The chemical problem at this site is how to cover a long, greasy stretch of helices, rich in leucine and aromatic side chains, while also accommodating the arginines along its edges. The target is a DUF2867 domain-containing protein from Pseudomonadota. All structures and effects on binding below are a model's plausible estimates, and none has been measured.

Target sequence: MSLLDTFLPRHQFSEMHRIRIAAAPGRVLDVVPQLDVADFPLAKLFLHLRALPARVAAWAGANTSARRVDATFGLHDFTVLGRDGDRECAFGLVGRFWEPTGGLIRVAADDFHGFSEPGVAKLVMTFIAEPDDAGTLLTTRTCVHCPDEATRRRFAPYWYLIRVPSGLIRRMLLQRIRQLAEAHA

Starting minibinder, 67 residues: DEEEELEEILELFFEALEEIDDEEEREVLIFYFALYLLAAANSDGPGAKKFAEALIEFLKRYYERNR

Here is the predicted structure of the unmutated complex.
């Protein structure tokens, strides 16, 4: 049973990306938690674009609570759900992702599977390392579970809006993992 | 201030564009960013004029880089 199946047995939304890496599976998975998303101009750009409508409203005096985007969001904001040897590692988020602030709710790994609240989605991001002749075939999956139809209807437009930026960011993320794993192999 | 934030976003866009090797992915990012700015500029929301100004500056810089 995969970590994904353990922590998120049902989900309505998923995406998947792959890359081949010339390094051992264990080395590849060791690199994943070392990633610093703040170093990715593309990720910074989309974080700023996500917040920009609220920032513009604050400039016009409509919303004094809006804050400048802090582009430090990364894997350190995820709950570490676990690692299964050299085969898989998984990270989780809980929140109202369609909201401008992301609406993140901190949930401990032990509470993640059982967590369910109307209006709140759960996300699992996994990295699956499969050995091959040249090293590793690394697959990343991002899966989202909505606890009810109302939540799914609120989340779905957001999911489809972010298909392009999410896909670009995931491909760059995998390329960075490859660069780091192969440099230290 | 407002001008600094818009400048940071434009700089991030061109930095992100340079990090993408694949031509098709570069075109996708360009169209997505332009459509974002246009949709925001064409909205009834606060700051639509600022989004329109950002779109004009984006097009100017993009044209200059591709002369």
């Amino acid at each position: 049973m995969s970590l994904l199946d353990t922590f998120l047995p049902r989900h309505q939304f998923s995406e998947m990306h792959r890359i081949r890496i010339a390094a051992a599976p264990g080395r590849v998975l060791d690199v994943v938690p070392q990633l610093d998303v703040a170093d990715f101009p593309l990720a910074k750009l989309f974080l700023h674009l996500r917040a920009l409508p609220a920032r513009v409203a604050a400039w016009a005096g409509a919303n004094t609570s809006a804050r400048r985007v802090d582009a430090t969001f990364g894997l350190h904001d995820f709950t570490v759900l676990g690692r299964d040897g050299d085969r898989e590692c998984a990270f989780g988020l809980v929140g109202r992702f369609w909201e401008p602030t992301g609406g993140l709710i901190r949930v401990a790994a032990d509470d993640f599977h059982g967590f369910s609240e109307p209006g709140v989605a759960k996300l699992v991001m996994t990295f699956i390392a499969e050995p091959d002749d040249a090293g590793t075939l690394l697959t990343t999956r991002t899966c989202v579970h909505c606890p009810d139809e109302a939540t799914r209807r609120r989340f779905a437009p957001y999911w489809y809006l972010i298909r392009v930026p999410s896909g670009l960011i995931r491909r760059m993320l995998l390329q960075r993992i490859r660069q780091l794993a192969e440099a230290h192999a | 201030d407002e001008e600094e934030e818009l400048e940071e976003i434009l700089e991030l866009f061109f930095e992100a564009l340079e990090e993408i090797d694949d031509e098709e992915e570069r075109e996708v990012l360009i169209f997505y960013f332009a459509l974002y700015l246009l949709a925001a500029a064409n909205s009834d929301g606060p700051g639509a004029k600022k989004f329109a100004e950002a779109l004009i500056e984006f097009l100017k810089r993009y044209y200059e880089r591709n002369r």

The binder's first helix runs from the target's W59 past H48 and L45 to P41. Its second helix lies across target L49, F46, V164 and L168, while a loop and the third helix reach A60 and V56. Swaps always refer to the binder, and each trial is made from, and compared with, the best design so far.

Trial 1 is E5Y+Y32F, and predicted binding is improved. In the first helix, E5 lies against target R55 and W59 and forms a salt bridge with R55. Tyrosine gives up that charge pair but keeps both neighbours, adds L52 and hydrogen bonds to H48. In the second helix, F32 loses the tyrosine's hydrogen bond to the backbone of target L161 while staying against F46, V164 and P165. Broader coverage by the new ring may outweigh the lost polar bonds, though the swaps cannot be judged separately. Both carry forward.

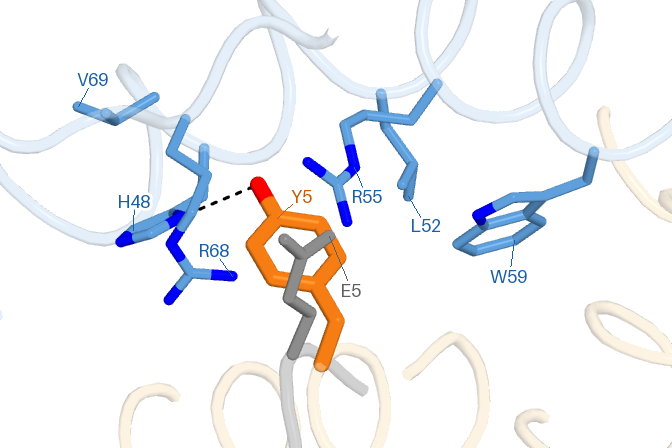
E5Y, with the old side chain gray, the new one orange, and target residues including H48, L52, R55 and W59 blue. Dashes in these pictures mark polar contacts in a single prediction; the text counts only contacts that most of the models share.

In trial 2, V28N, predicted affinity falls. V28, in the second helix, only grazes target V164 and L168, and asparagine makes no lasting contact. Binder P46 also loses target A60. A short, neutral amide probably offers little to these nonpolar neighbours, so valine stays.

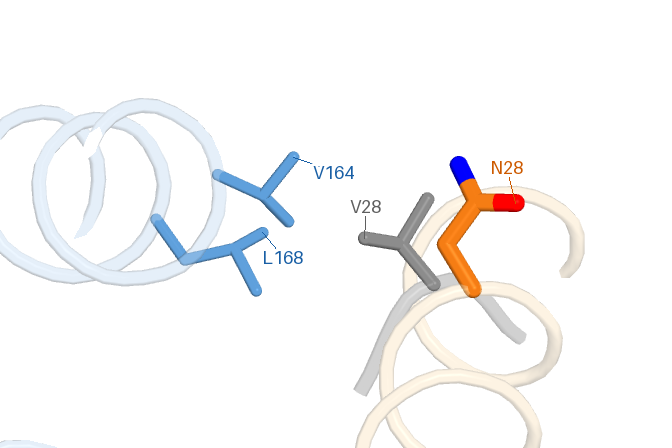
V28N beside target V164 and L168.

Trial 3, E25D, is predicted to be advantageous. Either acid, early in the second helix, touches target L168 and forms a salt bridge with R171. The contacts don't explain the gain, although a shorter side chain may give up less freedom on binding. D25 is kept.

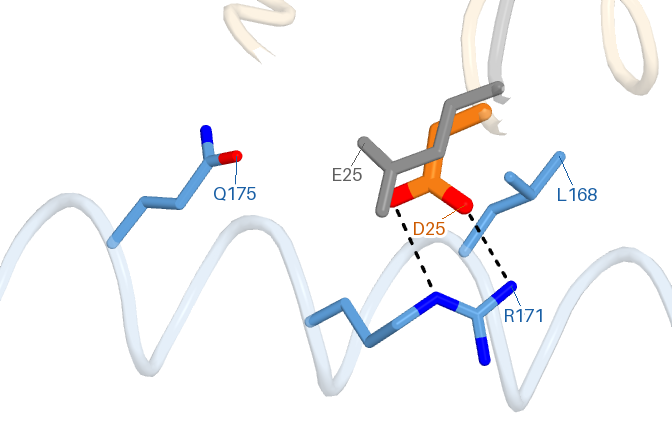
E25D with target L168, R171 and Q175.

With F13M+D21T+F33Y in trial 4, predicted binding is greatly reduced. Position 13, in the first helix, still meets target L45, and loop position 21 still brushes Q175, though no longer Q179. In the second helix, the ring at 33 shifts from target L49 to L45, and binder V28 loses target L168. A hydroxyl among leucines could be costly, but any of the swaps might be responsible. None is retained.

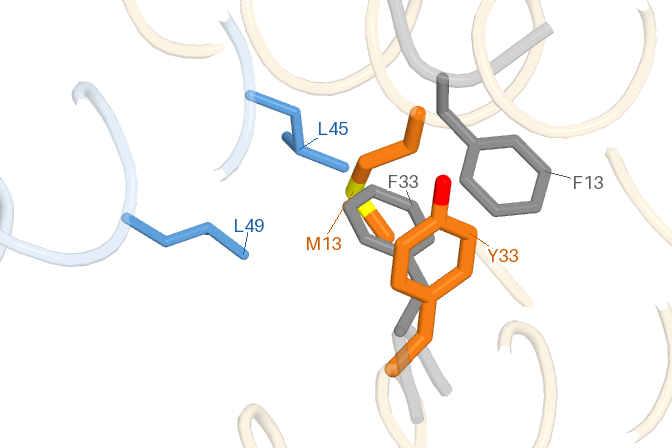
F33Y and F13M near target L45 and L49.

Trial 5 tries L6W+Y36L and is predicted to impair binding. Tryptophan in the first helix touches target L52, as L6 does. Leucine at 36, in the second helix, stays against target L49 but cannot make the tyrosine's hydrogen bond to its backbone. The first helix also resettles, with binder I9 trading target L52 for L45 and F13 losing L45. Either the missing bond or this shift could account for the loss, and the pair is dropped.

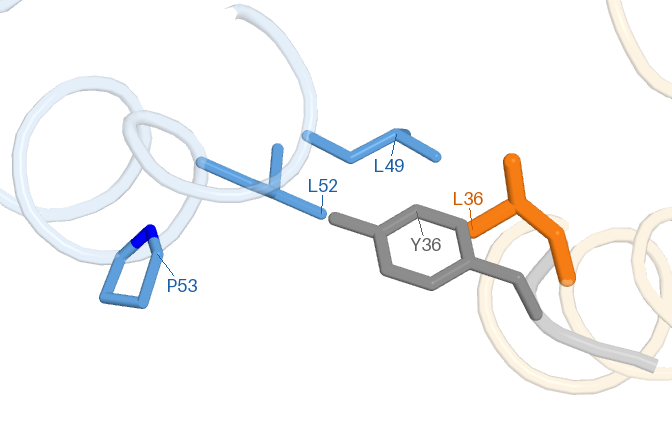
Y36L with target L49, L52 and P53.

For trial 6, F13Y+G47E, predicted affinity falls sharply. Y13 still meets target L45. At the start of the third helix, glycine hardly reaches target V56, whereas glutamate rests against V56 and A60. Both swaps bring polar groups to nonpolar surface, where shedding water may cost more than the contact repays. Neither stays.

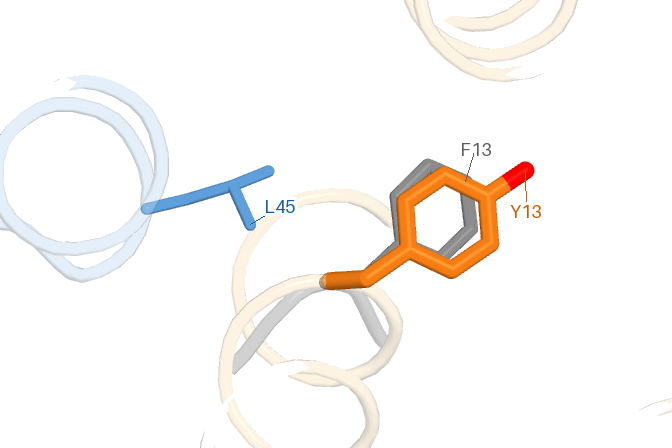
F13Y next to target L45.

Trial 7 is E24D, and predicted binding is essentially unchanged. Neither acid at this second-helix position has a stable contact with the target, which fits the neutral result. E24 remains.

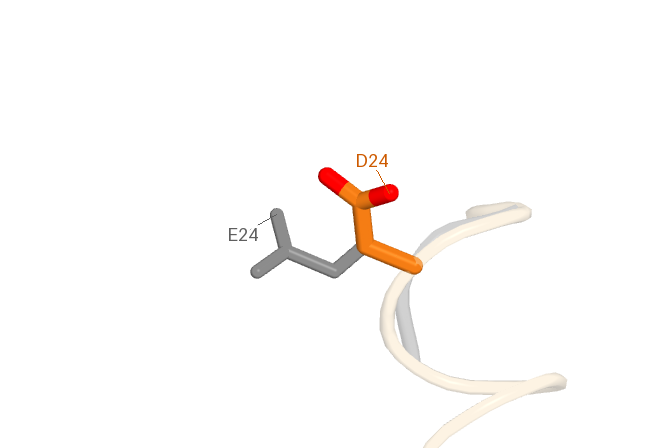
E24D, with no target residue near enough to draw.

E19Y, in trial 8, is predicted to be very damaging. E19, at the end of the first helix, lies against target P41 and M172 and forms a salt bridge with R176. Tyrosine keeps only P41. Farther up the helix, binder Y5 loses target W59 and L6 loses L52. This lone swap suggests that the acid helps anchor the whole helix, and E19 stays.

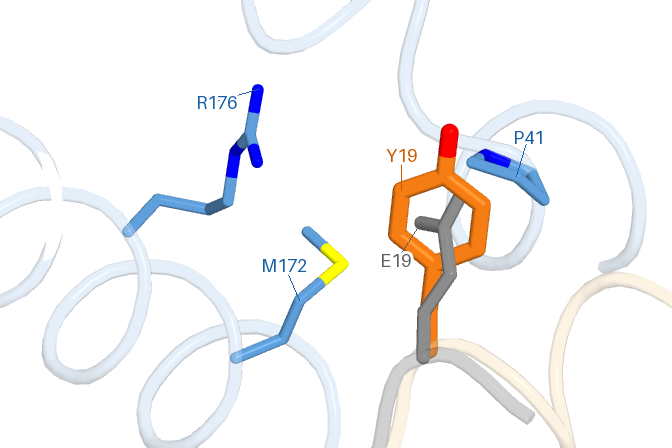
E19Y among target P41, M172 and R176.

Trial 9 combines E15Q+E19S+F32H, and predicted binding is severely reduced. The model can no longer place the binder reliably, so only the old contacts are informative. E15 adjoins target P41, E19 pairs with R176, and F32 covers F46, V164 and P165. Removing the salt bridge and putting a polar ring in that greasy patch are both plausible causes. The set is discarded.

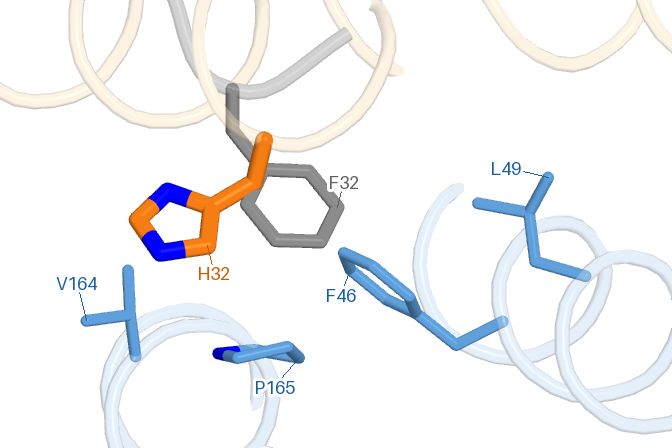
F32H with target F46, L49, V164 and P165.

In trial 10, E2D+F33Y+Y36W, predicted affinity drops steeply. The binder's placement is again uncertain. Beforehand, E2 at the tip of the first helix touches target W59, while F33 and Y36 both cover L49. Tryptophan lacks the hydroxyl that bonds to the L49 backbone, and enlarging both neighbouring rings may crowd the area. Nothing carries forward.

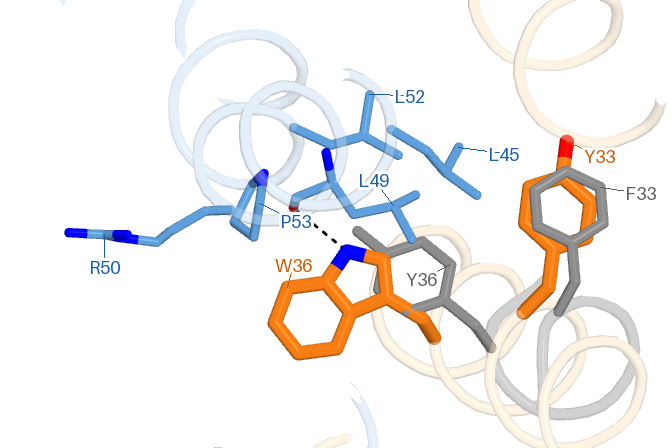
Y36W and F33Y around target L45, L49 and P53.

Trial 11, L12I+F13Y+D25N, is predicted to impair binding heavily. No dependable complex emerges. The swaps reshape the first-helix leucine that meets target P41, K44 and L45, add a hydroxyl beside L45, and neutralize the acid paired with R171. Their shares of the loss are unknown, and all are dropped.

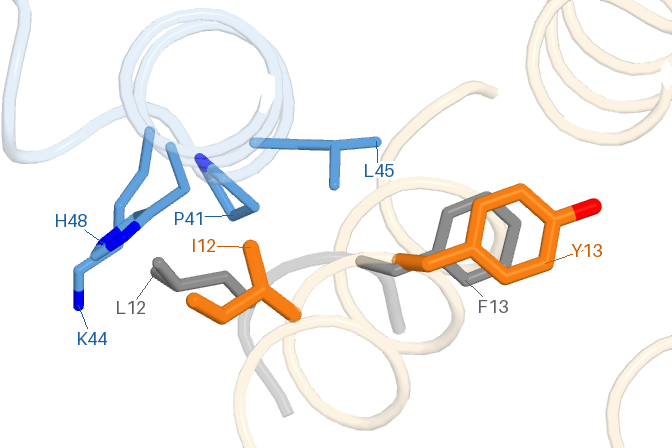
L12I and F13Y with target P41, K44, L45 and H48.

With F13V+V28E in trial 12, predicted affinity rises. The smaller V13 still reaches target L45. Position 28 trades its contact with target L168 for V164 and gains a salt bridge with R171, while binder I20 picks up target M172. Unlike asparagine, glutamate has the length and charge to lie along the nonpolar surface and pair with the arginine. That is a reasonable explanation, but V13 may contribute too, and both are kept.

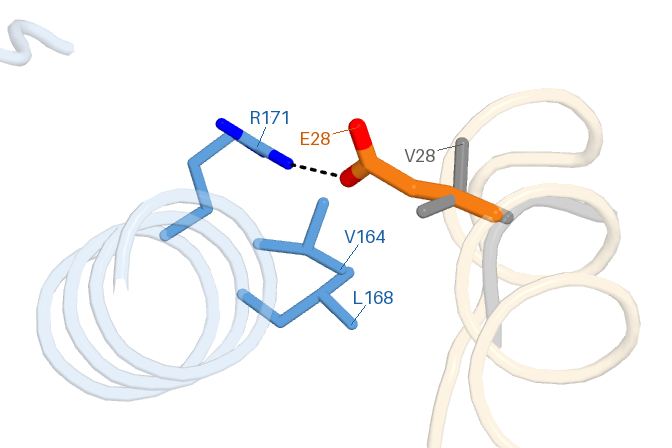
V28E with target V164, L168 and R171.

Trial 13 brings D25W+P46L, and predicted binding is much reduced. Tryptophan touches target R171 but loses the salt bridge and L168. In the loop before the third helix, proline meets target V56 and A60, whereas leucine keeps only A60. The lost charge pair or a looser loop could be to blame, so D25 and P46 remain.

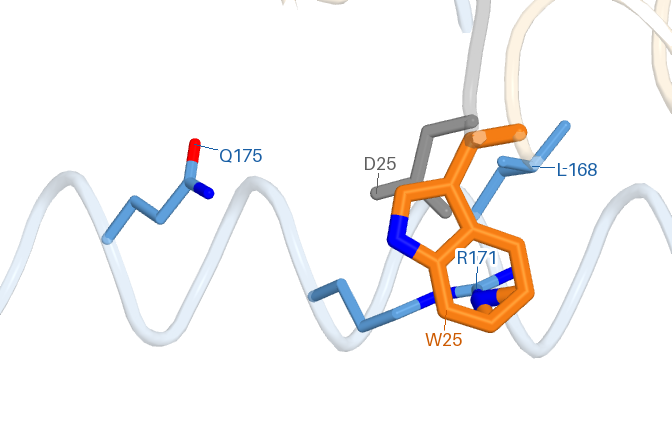
D25W near target L168, R171 and Q175.

L6P+L12Y, in trial 14, is predicted to be highly damaging. The model finds no trustworthy arrangement for the complex. L6 had covered target L52 and W59, and L12 had fitted against P41, K44 and L45. Proline tends to break a helix, and tyrosine may be too large for the leucine's place. Both are rejected.

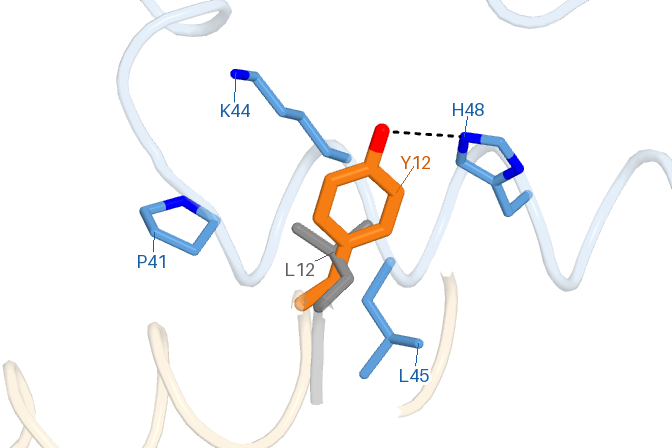
L12Y with target P41, K44, L45 and H48.

Trial 15 is E2I+F32K, for which predicted affinity plunges. The binding geometry is unresolved here too. Isoleucine replaces the acid beside target W59, and lysine replaces the ring against F46, V164 and P165. Burying a positive charge there seems the likelier problem, although it is not tested alone. Neither swap is kept.

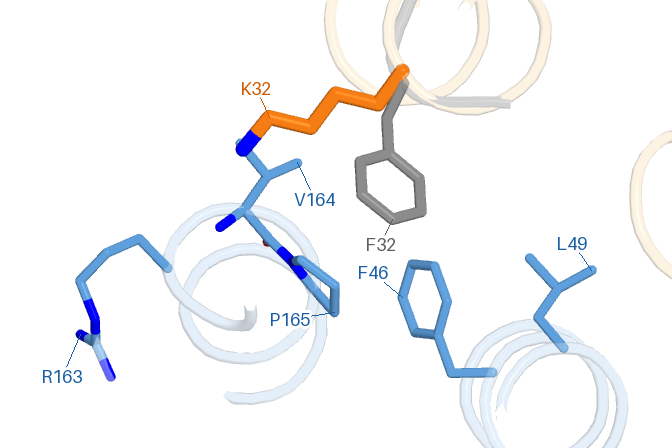
F32K, laid onto the earlier design's pose, with target F46, L49, R163, V164 and P165.

Trial 16, I20F+A40L+E57K, is predicted to improve binding. In the loop after the first helix, I20 touches only target M172, while phenylalanine spans L42, L168 and M172. In the second helix, L40 reaches target L52, which alanine does not. Position 57, in the third helix, stays clear of the target either way. Binder E19 and D21 gain backbone hydrogen bonds with target Q175, although Y5 loses W59 and D25 sits less snugly against L168 and R171. Better filling of nonpolar gaps probably helps, but no swap is isolated, and all three carry forward.

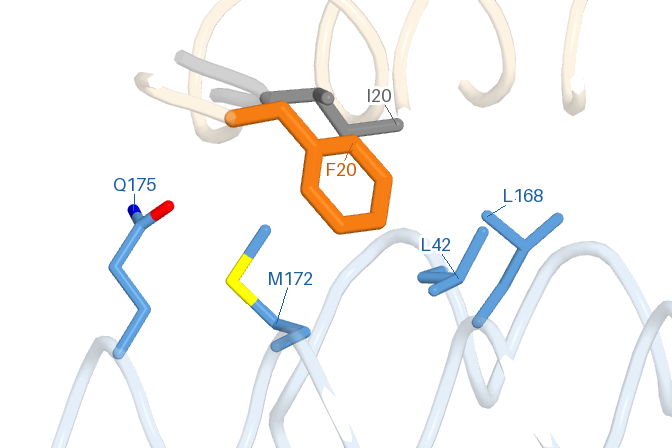
I20F with target L42, L168, M172 and Q175.

In trial 17, E2R+A16E+F33A, predicted binding is drastically reduced. The binder cannot be positioned with confidence. E2R reverses the charge beside target W59, A16E puts an acid where a first-helix methyl group meets P41 and L42, and F33A removes the ring covering L45 and L49. The latter two look chemically most disruptive, and the whole set is dropped.

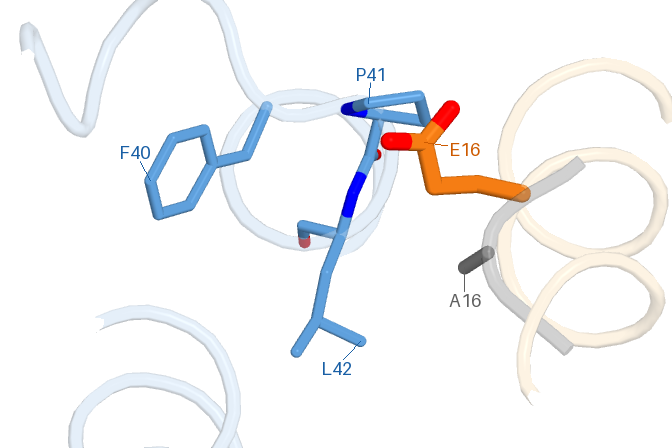
A16E, laid onto the earlier design's pose, beside target F40, P41 and L42.

The best design overall comes from trial 16 and carries E5Y+F13V+I20F+E25D+V28E+Y32F+A40L+E57K. Its predicted binding is greatly improved over the start, and its interface is modelled with confidence.

Final sequence: DEEEYLEEILELVFEALEEFDDEEDREELIFFFALYLLALANSDGPGAKKFAEALIKFLKRYYERNR

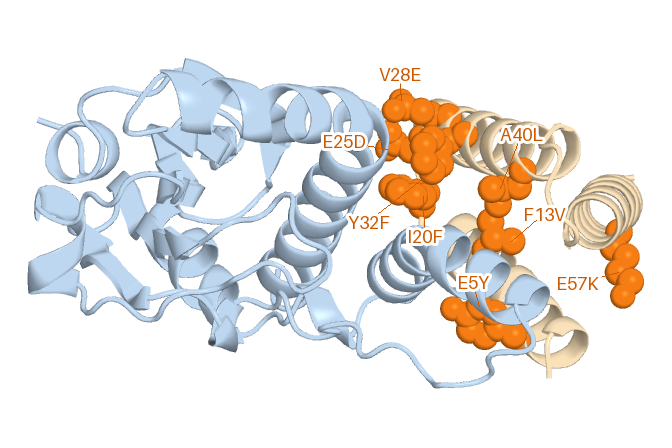
The whole final complex, with the target pale blue, the binder pale orange and the side chains that differ from the start as orange spheres.

For this target, the predictions favor a continuous nonpolar face with acids at its arginine-rich end. Binder L12, V13 and A16 fit around target P41, L42 and L45. F20 and L29 cover target L42 and L168, F32 meets F46, V164 and P165, F33 covers L45 and L49, and I9, L40 and F51 gather around L52. Tyrosines suit positions 5 and 36, where they combine a broad ring with a hydrogen bond, to target H48 and the L49 backbone respectively. The favored acids are E19, facing target R176, and D25 and E28, facing R171.

The predictions argue against replacing those acids with neutral or aromatic residues, adding polar groups at 13, 16, 32 or 33, and putting proline within the first helix. Most of those warnings rest on combined swaps. The clearest evidence from single swaps favors keeping glutamate at 19, choosing aspartate over glutamate at 25, and avoiding asparagine at 28.